The target was an acyl carrier protein from Bacillus: MQKGPMLMENNIEESLRNILSEISDNQNTFSIDDNEEINLNSIEFIKLIVELENYFGIEFDAEQLIDSNYNTIRKLVTFIKEKL

The starting design was an antibody Fv (each chain numbered sequentially, with heavy and light residues prefixed H: and L: and target residues unprefixed): VH: QVQLQQSGAELARPGASVKLSCKATGYPFKYYDIQWVKQRPGQGMEWIGAIDPYFGTTRYTQKFKGKATLTADKSSSTAFMQLRSLASEDSAVYYCARVRRPNQITDMAYWGQGTTLTVSS VL: QAVVTQESALTTSPGETVTLTCRSSTGAVTTSNYANWVQEKPDHLFTGLIGGTSNRLPGVPARFSGSLIGDKAALTITGAQTEDEAIYFCALLYDDSWVFGGGTKLTVL

Modelled complex:
């Protein structure tokens, strides 16, 4: 499967941060460091996963849907990039 | 089923503006880009640009910057292209097409039926 | 800007295998150009056939396949049928912009 060139890591991170800011009531989520923990409640986490799946056209592993696997910008970008 | 229904033919005077529409049905509109293509007889197909309806962000081929403006209305699942300062070279058939966002194998499976624009001097 | 070049016309017969090519002015076509093939039938009926070099799009007959051959993208129709008479465009992605070829008119006699 081939990947689109618009999916450079910077573009992925920017889109992720924008989606996150729409889901979270915490307005600082757009500007947090990429290794910093993203504090999401369970509902926000599920909403994030669903939106990322729809926006990026990917699927997260249901068996691996544990908040700690995806609790930083860097972890999410790495996962998205690998699935693209 | 995925469908893109474009607005009807347009007749315009030089210097005017026109706004073409592309109504999408059969899929979740905000998750897919809409691209716009110009076709003139004997000059082939030119990619104008694309819009990401989720964020409203746009990309344009350099030739069409300042000429075309792409917008999208998520509530009506409709993409729009405005062409300004019309001239005879803007006479063409304009297509919208759904493009899977840059996250996957980019494909152009679904196209609108085209809108013919005639600019008469 | 890059120029994408296709054969202007090709003629084949029902049951024959025909290959259409798509060349880039900037060098060899690679998978990073995400070659797309689009069919235009009379009355401006456009349908996508192939995306991302080789991925057959939904509903496209199995006789259509996409590949890279040498430095070019290629669309192969294995066992051409009379309804395959159409104009075929390739499009290549450069950075974030698409460039279309001039189209190949395929005649099936």
């Amino acid at each position: 499967m081939q990947k689109g060139p618009m999916l450079m890591e910077n573009n992925i991170e920017e889109s992720l941060r924008n989606i996150l800011s729409e889901i979270s009531d915490n307005q600082n989520t757009f500007s947090i460091d990429d290794n910093e923990e993203i504090n999401l409640n369970s509902i926000e986490f599920i909403k994030l996963i669903v939106e990322l799946e729809n926006y990026f056209g990917i699927e997260f592993d249901a068996e691996q849907l544990i908040d700690s696997n995806y609790n930083t910008i860097r972890k999410l970008v790495t996962f998205i990039k690998e699935k693209l | 089923q995925v469908q893109l229904q474009q607005s009807g033919a347009e007749l315009a005077r030089p210097g005017a503006s026109v706004k073409l529409s592309c109504k999408a049905t059969g899929y979740p509109f905000k998750y897919y880009d809409i691209q716009w293509v110009k076709q003139r007889p004997g000059q082939g197909m030119e990619w104008i640009g694309a819009i990401d309806p989720y964020f409203g962000t746009t990309r344009y081929t350099q030739k069409f910057k300042g000429k075309a403006t792409l917008t999208a209305d998520k509530s009506s699942s409709t993409a729009f292209m405005q062409l300004r300062s019309l001239a005879s070279e803007d006479s063409a058939v304009y297509y919208c097409a759904r493009v899977r966002r840059p996250n996957q194998i980019t494909d152009m499976a679904y196209w609108g039926q085209g809108t013919t624009l005639t600019v008469s001097s | 800007q890059a120029v994408v070049t296709q054969e202007s016309a090709l003629t084949t017969s029902p049951g024959e295998t025909v290959t259409l090519t798509c060349r880039s002015s900037t060098g060899a076509v690679t998978t990073s150009n995400y070659a797309n093939w689009v069919q235009e039938k009379p009355d401006h009926l456009f349908t996508g056939l192939i995306g991302g070099t080789s991925n057959r799009l939904p509903g496209v007959p199995a006789r259509f396949s996409g590949s890279l051959i040498g430095d070019k993208a290629a669309l192969t129709i294995t066992g051409a049928q009379t309804e395959d008479e159409a104009i075929y465009f390739c499009a290549l992605l450069y950075d974030d912009s698409w460039v279309f070829g001039g189209g190949t008119k395929l005649t099936v006699l």

Every structure and binding effect described here was predicted by computation, not measured.

## Trial 1

There was reason to expect that H:Y54F with H:F55E made binding much weaker. In CDR-H2, H:Y54 had hydrogen-bonded to target E22 and E51, while H:F55 lay against S15, N18, I19 and Y55. The variant could not be placed reliably, plausibly because one replacement removed a hydroxyl donor and the other put charge on a partly nonpolar surface. The starting design remained the current lead.

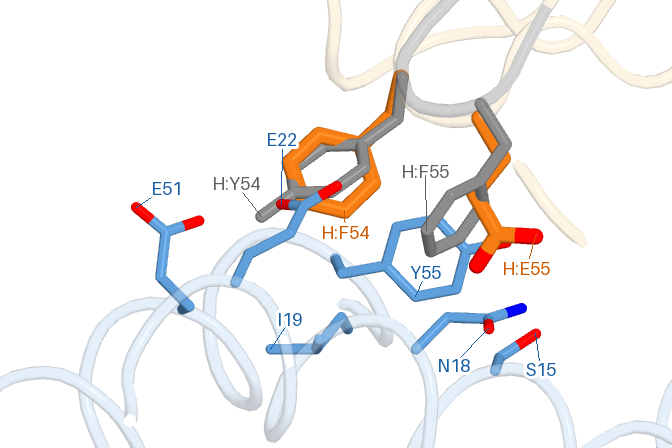
H:Y54F and H:F55E laid onto the earlier pose near I19, E22, E51 and Y55, with old side chains gray, new ones orange and target residues blue. Only one of the repeated predictions is pictured each time, with dashes for its possible hydrogen bonds; the text goes by what most predictions agree on, which may be fewer bonds.

## Trial 2

Variant H:D52Y with L:D95V was predicted to be strongly affinity-lowering and was dropped. H:D52 in CDR-H2 had hydrogen-bonded to Y55, whereas L:D95 in CDR-L3 only grazed P5. No dependable complex emerged. A bulky ring may have crowded Y55, although the two replacements were not tested separately.

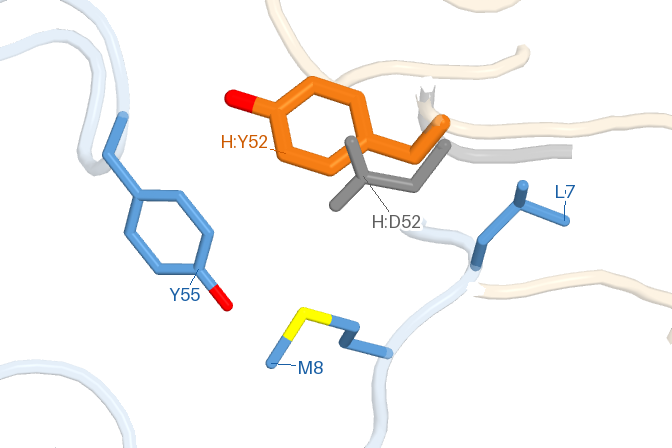
H:D52Y beside target L7, M8 and Y55.

## Trial 3

Owing to H:M108F, the modelled complex strengthened, and the variant became the current lead. Neither side chain at this CDR-H3 position made steady target contact. The binder shifted, however: H:D33 and H:A50 met L7, H:Y31 gained a hydrogen bond to N54, and H:R101 lost its packing against Y55. The phenyl ring probably acted indirectly, through the seating of the loop.

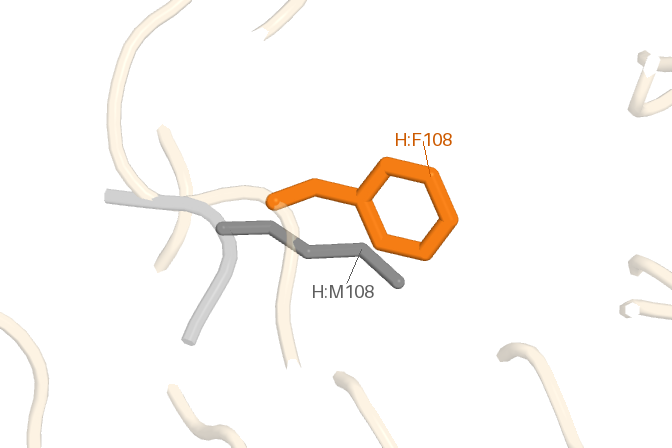
H:M108F, with no target residue near enough to draw.

## Trial 4

Predicted engagement of the target by the H:Y31A, H:N103R variant persisted essentially unchanged, so the current lead was kept. H:Y31 in CDR-H1 had hydrogen-bonded to E51 and N54, and H:N103 in CDR-H3 to Y55. Both new side chains merely brushed the target. The binder adopted a different pose, and these contacts did not explain why the losses cost so little.

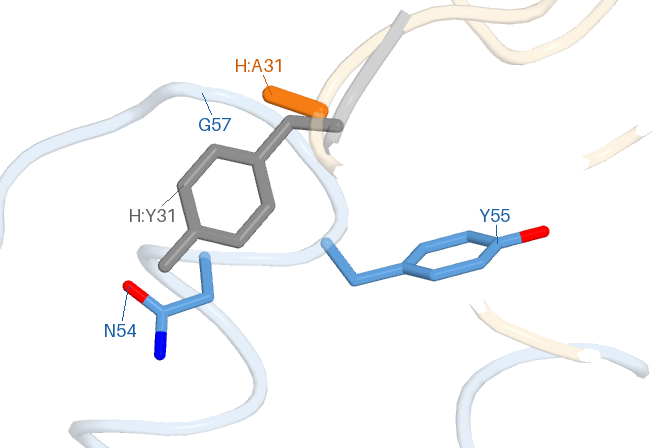
H:Y31A near target N54, Y55 and G57, with the old binder laid onto the new pose.

## Trial 5

The computed effect of H:D52G with H:T57D on binding was about neutral, and neither was retained. Glycine gave up the hydrogen bond to Y55, while H:D57, also in CDR-H2, gained one to the backbone of M8. Some packing against I19 and P5 disappeared elsewhere. The new bond may have offset the losses.

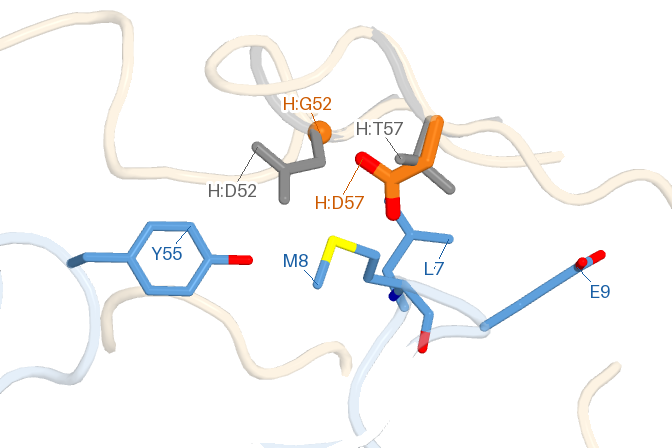
H:D52G and H:T57D among target L7, M8, E9 and Y55.

## Trial 6

There was reason to expect that L:S32I left binding neither stronger nor weaker. This CDR-L1 serine had scarcely reached Q2, and isoleucine found no lasting partner, suggesting a peripheral position with little surface to bury. The current lead stood.

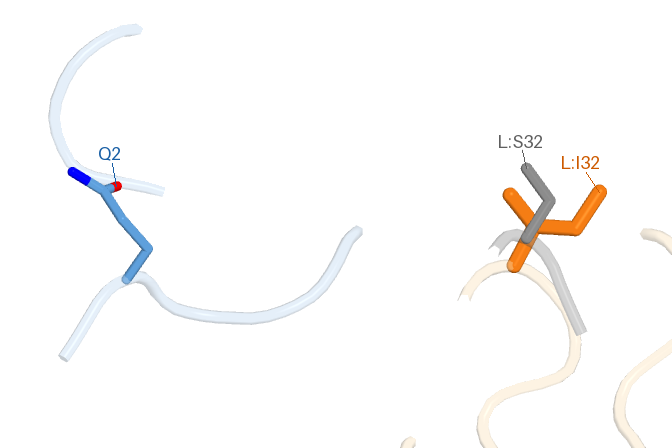
L:S32I near target Q2.

## Trial 7

Variant H:Y31R with H:Q104L was computed to be sharply affinity-lowering and was set aside. H:Y31 had rested against E51, N54 and Y55, whereas H:Q104 in CDR-H3 only skimmed G4, P5 and L84. Arginine might have been expected to pair with E51, but no trustworthy arrangement was found, leaving the cause uncertain.

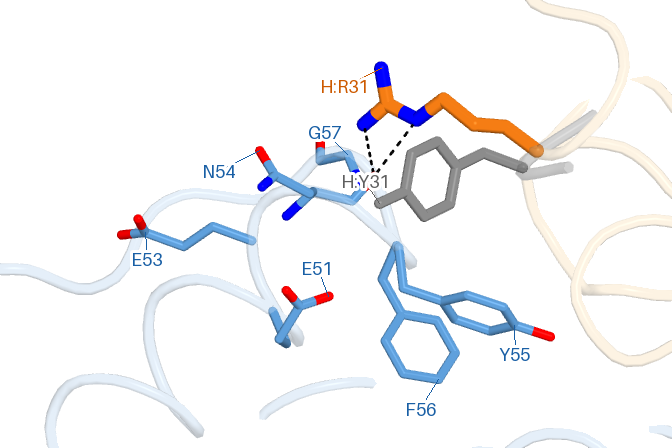
H:Y31R beside target E51, N54 and Y55.

## Trial 8

Owing to H:Q104R and H:I105L together, the complex was predicted to strengthen, and both entered the current lead. Where glutamine had made glancing contacts, H:R104 hydrogen-bonded to the backbone of F56, a role suited to a long donor side chain. H:I105 had lain against P5 and L7, whereas leucine settled on M6. H:N103 gained packing with L7 and F56, while H:D33, H:A50 and H:D52 released L7.

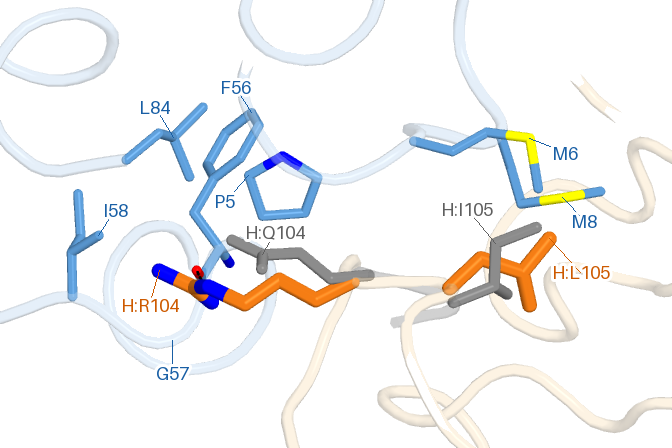
H:Q104R and H:I105L near target P5, M6 and F56.

## Trial 9

Modelled engagement of the target by the H:R104Q variant waned, so arginine stayed. This reversal removed the bond to the F56 backbone, and the return of the earlier L7 contacts did not compensate. Because H:L105 remained, the comparison showed that arginine made a contribution of its own.

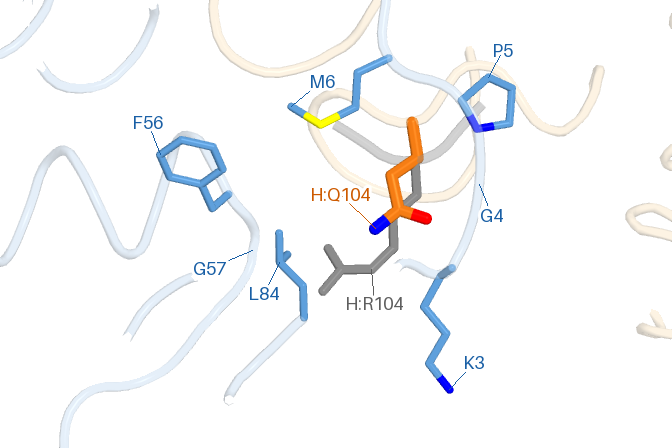
H:R104Q near target K3, G4, P5 and F56.

## Trial 10

The predicted effect of H:Y31M on binding was strongly negative, and tyrosine was kept. It had hydrogen-bonded to E51 and covered N54 and Y55; with methionine, the binder had no well-defined placement. A flexible thioether presumably could not stand in for the phenol, although alanine had been tolerated alongside H:N103R in another pose.

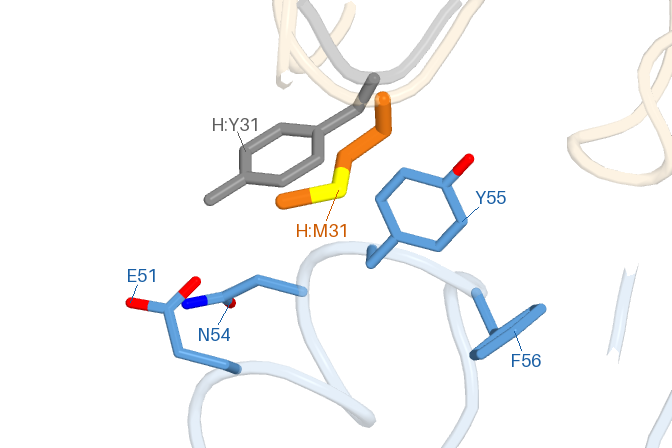
H:Y31M beside target E51, N54, Y55 and F56.

## Trial 11

There was reason to expect that H:D33L with L:W98L made binding stronger, and the pair joined the current lead. In CDR-H1, H:D33 had lacked a steady partner, whereas leucine packed against M8, a good nonpolar match. Neither residue at L:98 in CDR-L3 held a target contact here, and H:N103 lost its packing with F56. Burial of M8 was a plausible cause, but an indirect light-chain contribution could not be excluded.

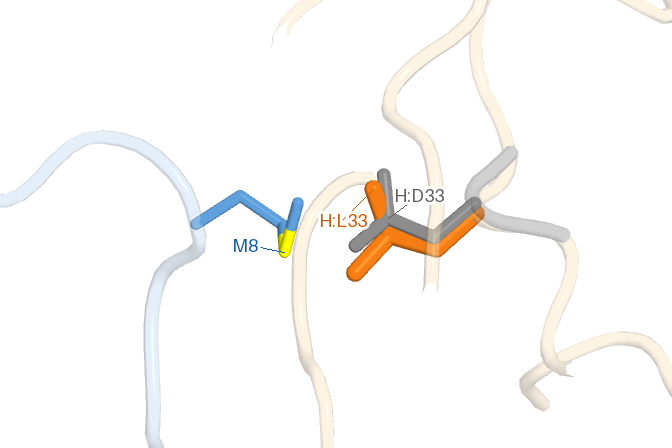
H:D33L beside target M8.

## Trial 12

Variant H:R59M with H:P102W was predicted to be severely affinity-lowering and was discarded. H:R59 in CDR-H2 had hydrogen-bonded to the backbones of L7 and M8; methionine merely leaned on L7. In CDR-H3, proline had touched G57, whereas tryptophan spread across M8, E9, N11, I12, Y55 and F56. The pose shifted, and H:R101 lost its bond to the G57 backbone. Broader packing apparently did not repay the lost hydrogen bonds.

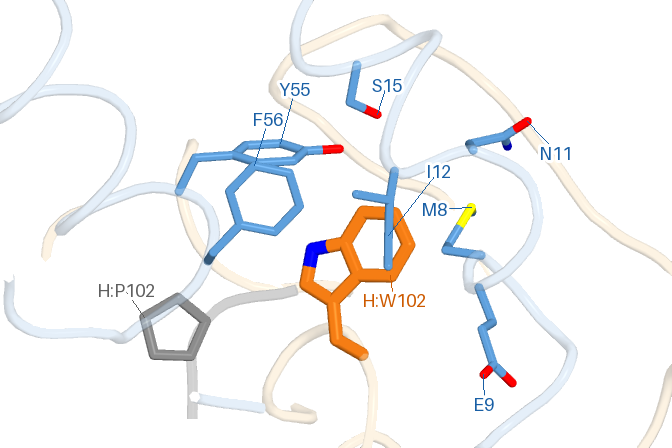
H:P102W near target M8, I12, Y55 and F56, with the old binder laid onto the new pose.

## Trial 13

Owing to H:Y54M, the computed complex weakened greatly, and the current lead was unchanged. Tyrosine had packed against I19, E51 and Y55 and hydrogen-bonded to E22 and E51. Methionine kept only the Y55 contact, suggesting that this site needed a donor for the glutamates as well as nonpolar bulk.

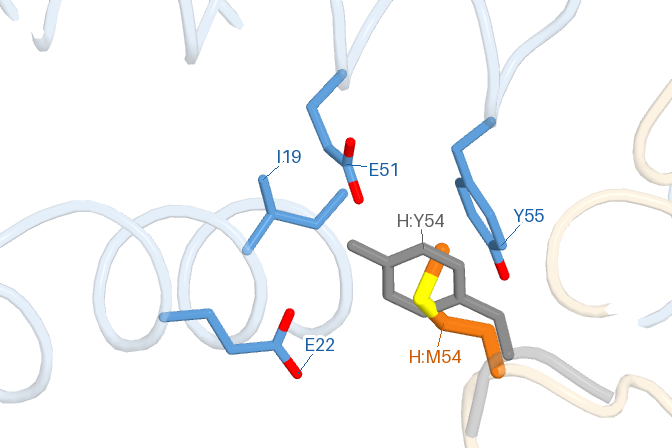
H:Y54M among target I19, E22, E51 and Y55.

## Trial 14

Predicted engagement of the target by the H:D52N, H:V99A variant intensified, making it the current lead. Asparagine preserved aspartate's contacts with M8 and Y55 and added a hydrogen bond to E9, although H:A50 left M8 and H:F55 left I19. An amide can donate to a carboxylate that aspartate would repel. Position H:99 in CDR-H3 made no steady contact before or after, but its share was not isolated.

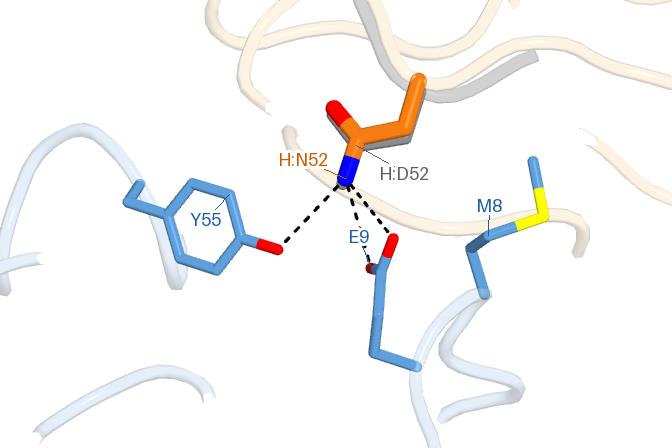
H:D52N beside target M8, E9 and Y55.

## Trial 15

The expected effect of H:T58V with L:G52N on binding was roughly neutral, and neither was carried forward. Threonine and valine alike just reached M8 from CDR-H2, while position L:52 in CDR-L2 had no stable partner either way. Both probably lay too far out to matter.

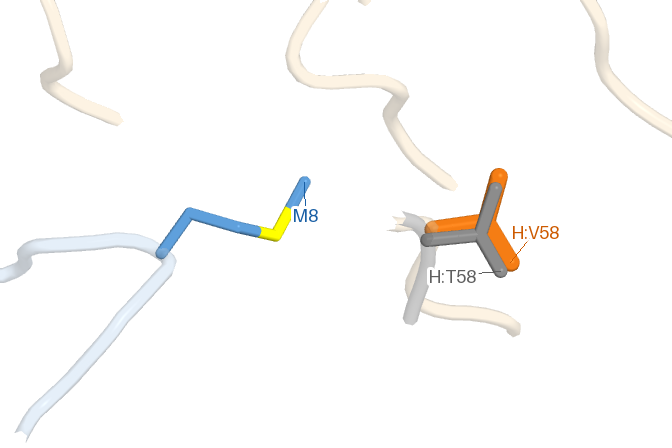
H:T58V near target M8.

## Trial 16

There was reason to expect that H:R104M made binding weaker, so it was rejected. Methionine preserved the packing against P5 and L7 but could not hydrogen-bond to the F56 backbone. New packing elsewhere against E9 and E22 was insufficient. As with glutamine, the result suggested that arginine's combination of reach and donor groups mattered.

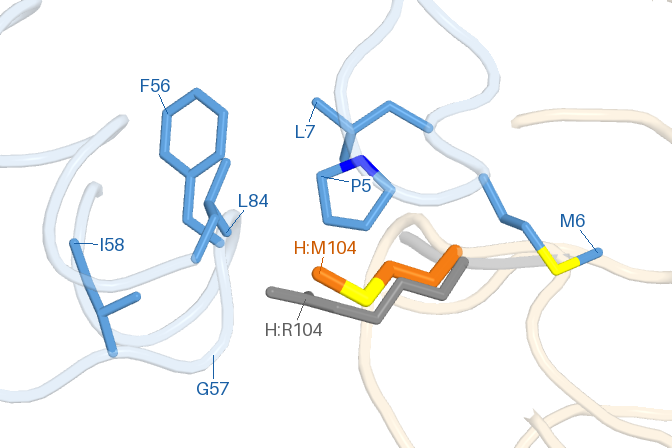
H:R104M near target P5, L7 and F56.

## Trial 17

Variant H:F55N was modelled as strongly affinity-lowering and was not adopted. The ring had covered S15, N18 and Y55, and without it no reliable binding geometry appeared. A small polar side chain seemed a poor substitute on this helical surface, consistent with the earlier variant containing glutamate.

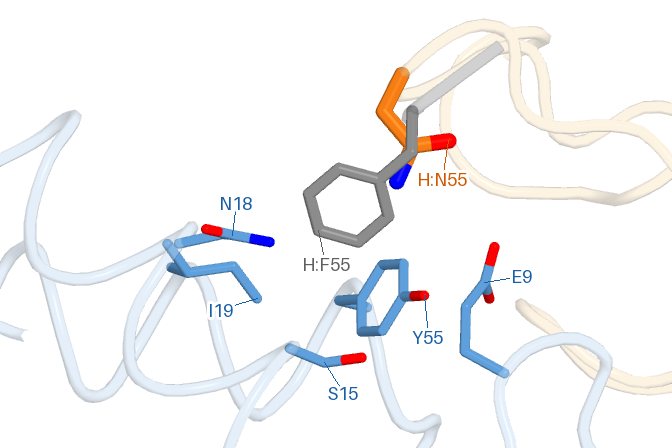
H:F55N laid onto the earlier pose near target S15, N18 and Y55.

## Trial 18

Owing to H:Y31D and H:Y54R together, the complex was predicted to weaken, and the current lead stood. H:R54 kept tyrosine's packing against I19 and Y55 and formed salt bridges with E22 and E51. H:D31 still touched N54 and Y55, but put negative charge beside E51, where tyrosine had hydrogen-bonded. That repulsion may have outweighed the salt bridges, though arginine was not tested alone.

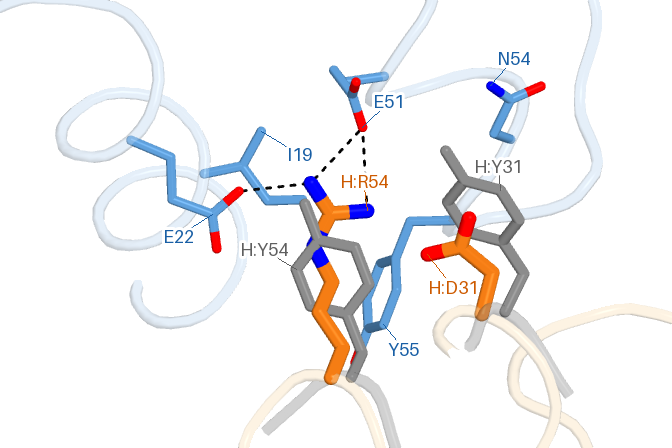
H:Y31D and H:Y54R among target E22, E51, N54 and Y55.

## The resulting design

The best design came from trial 14 and was predicted to bind far better than the start. It carried H:D33L, H:D52N, H:V99A, H:Q104R, H:I105L, H:M108F and L:W98L.

Its sequence was: VH: QVQLQQSGAELARPGASVKLSCKATGYPFKYYLIQWVKQRPGQGMEWIGAINPYFGTTRYTQKFKGKATLTADKSSSTAFMQLRSLASEDSAVYYCARARRPNRLTDFAYWGQGTTLTVSS VL: QAVVTQESALTTSPGETVTLTCRSSTGAVTTSNYANWVQEKPDHLFTGLIGGTSNRLPGVPARFSGSLIGDKAALTITGAQTEDEAIYFCALLYDDSLVFGGGTKLTVL

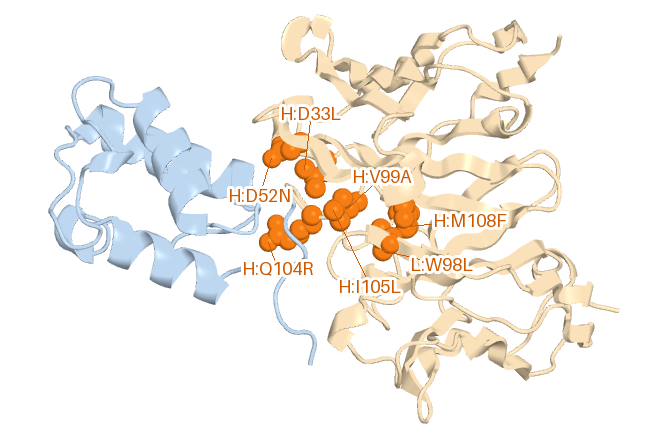
The whole final complex, with the target pale blue, the binder pale orange and side chains that differ from the start as orange spheres.

## What the predictions favored

On the target's helices, the predictions favored aromatic residues gathered around Y55: tyrosine at H:31 and H:54, bonding to E51 and, for H:54, also to E22, with phenylalanine at H:55. H:K30 added a salt bridge to E51.

On the target's loops, they favored donors to exposed backbone, with arginines at H:59, H:101 and H:104 reaching L7 and M8, G57, and F56 respectively. Leucines at H:33, H:105 and L:98 covered M8 or M6 in the final model, and a neutral amide at H:52 suited E9, although each arrived in a paired replacement. Phenylalanine at H:108 helped without steady target contact.

The predictions disfavored methionine at H:31, H:54 or H:104 and a small polar residue at H:55. Paired replacements also cautioned against an acid beside E51, a bulky ring at H:52, and exchanging backbone hydrogen bonds for hydrophobic bulk.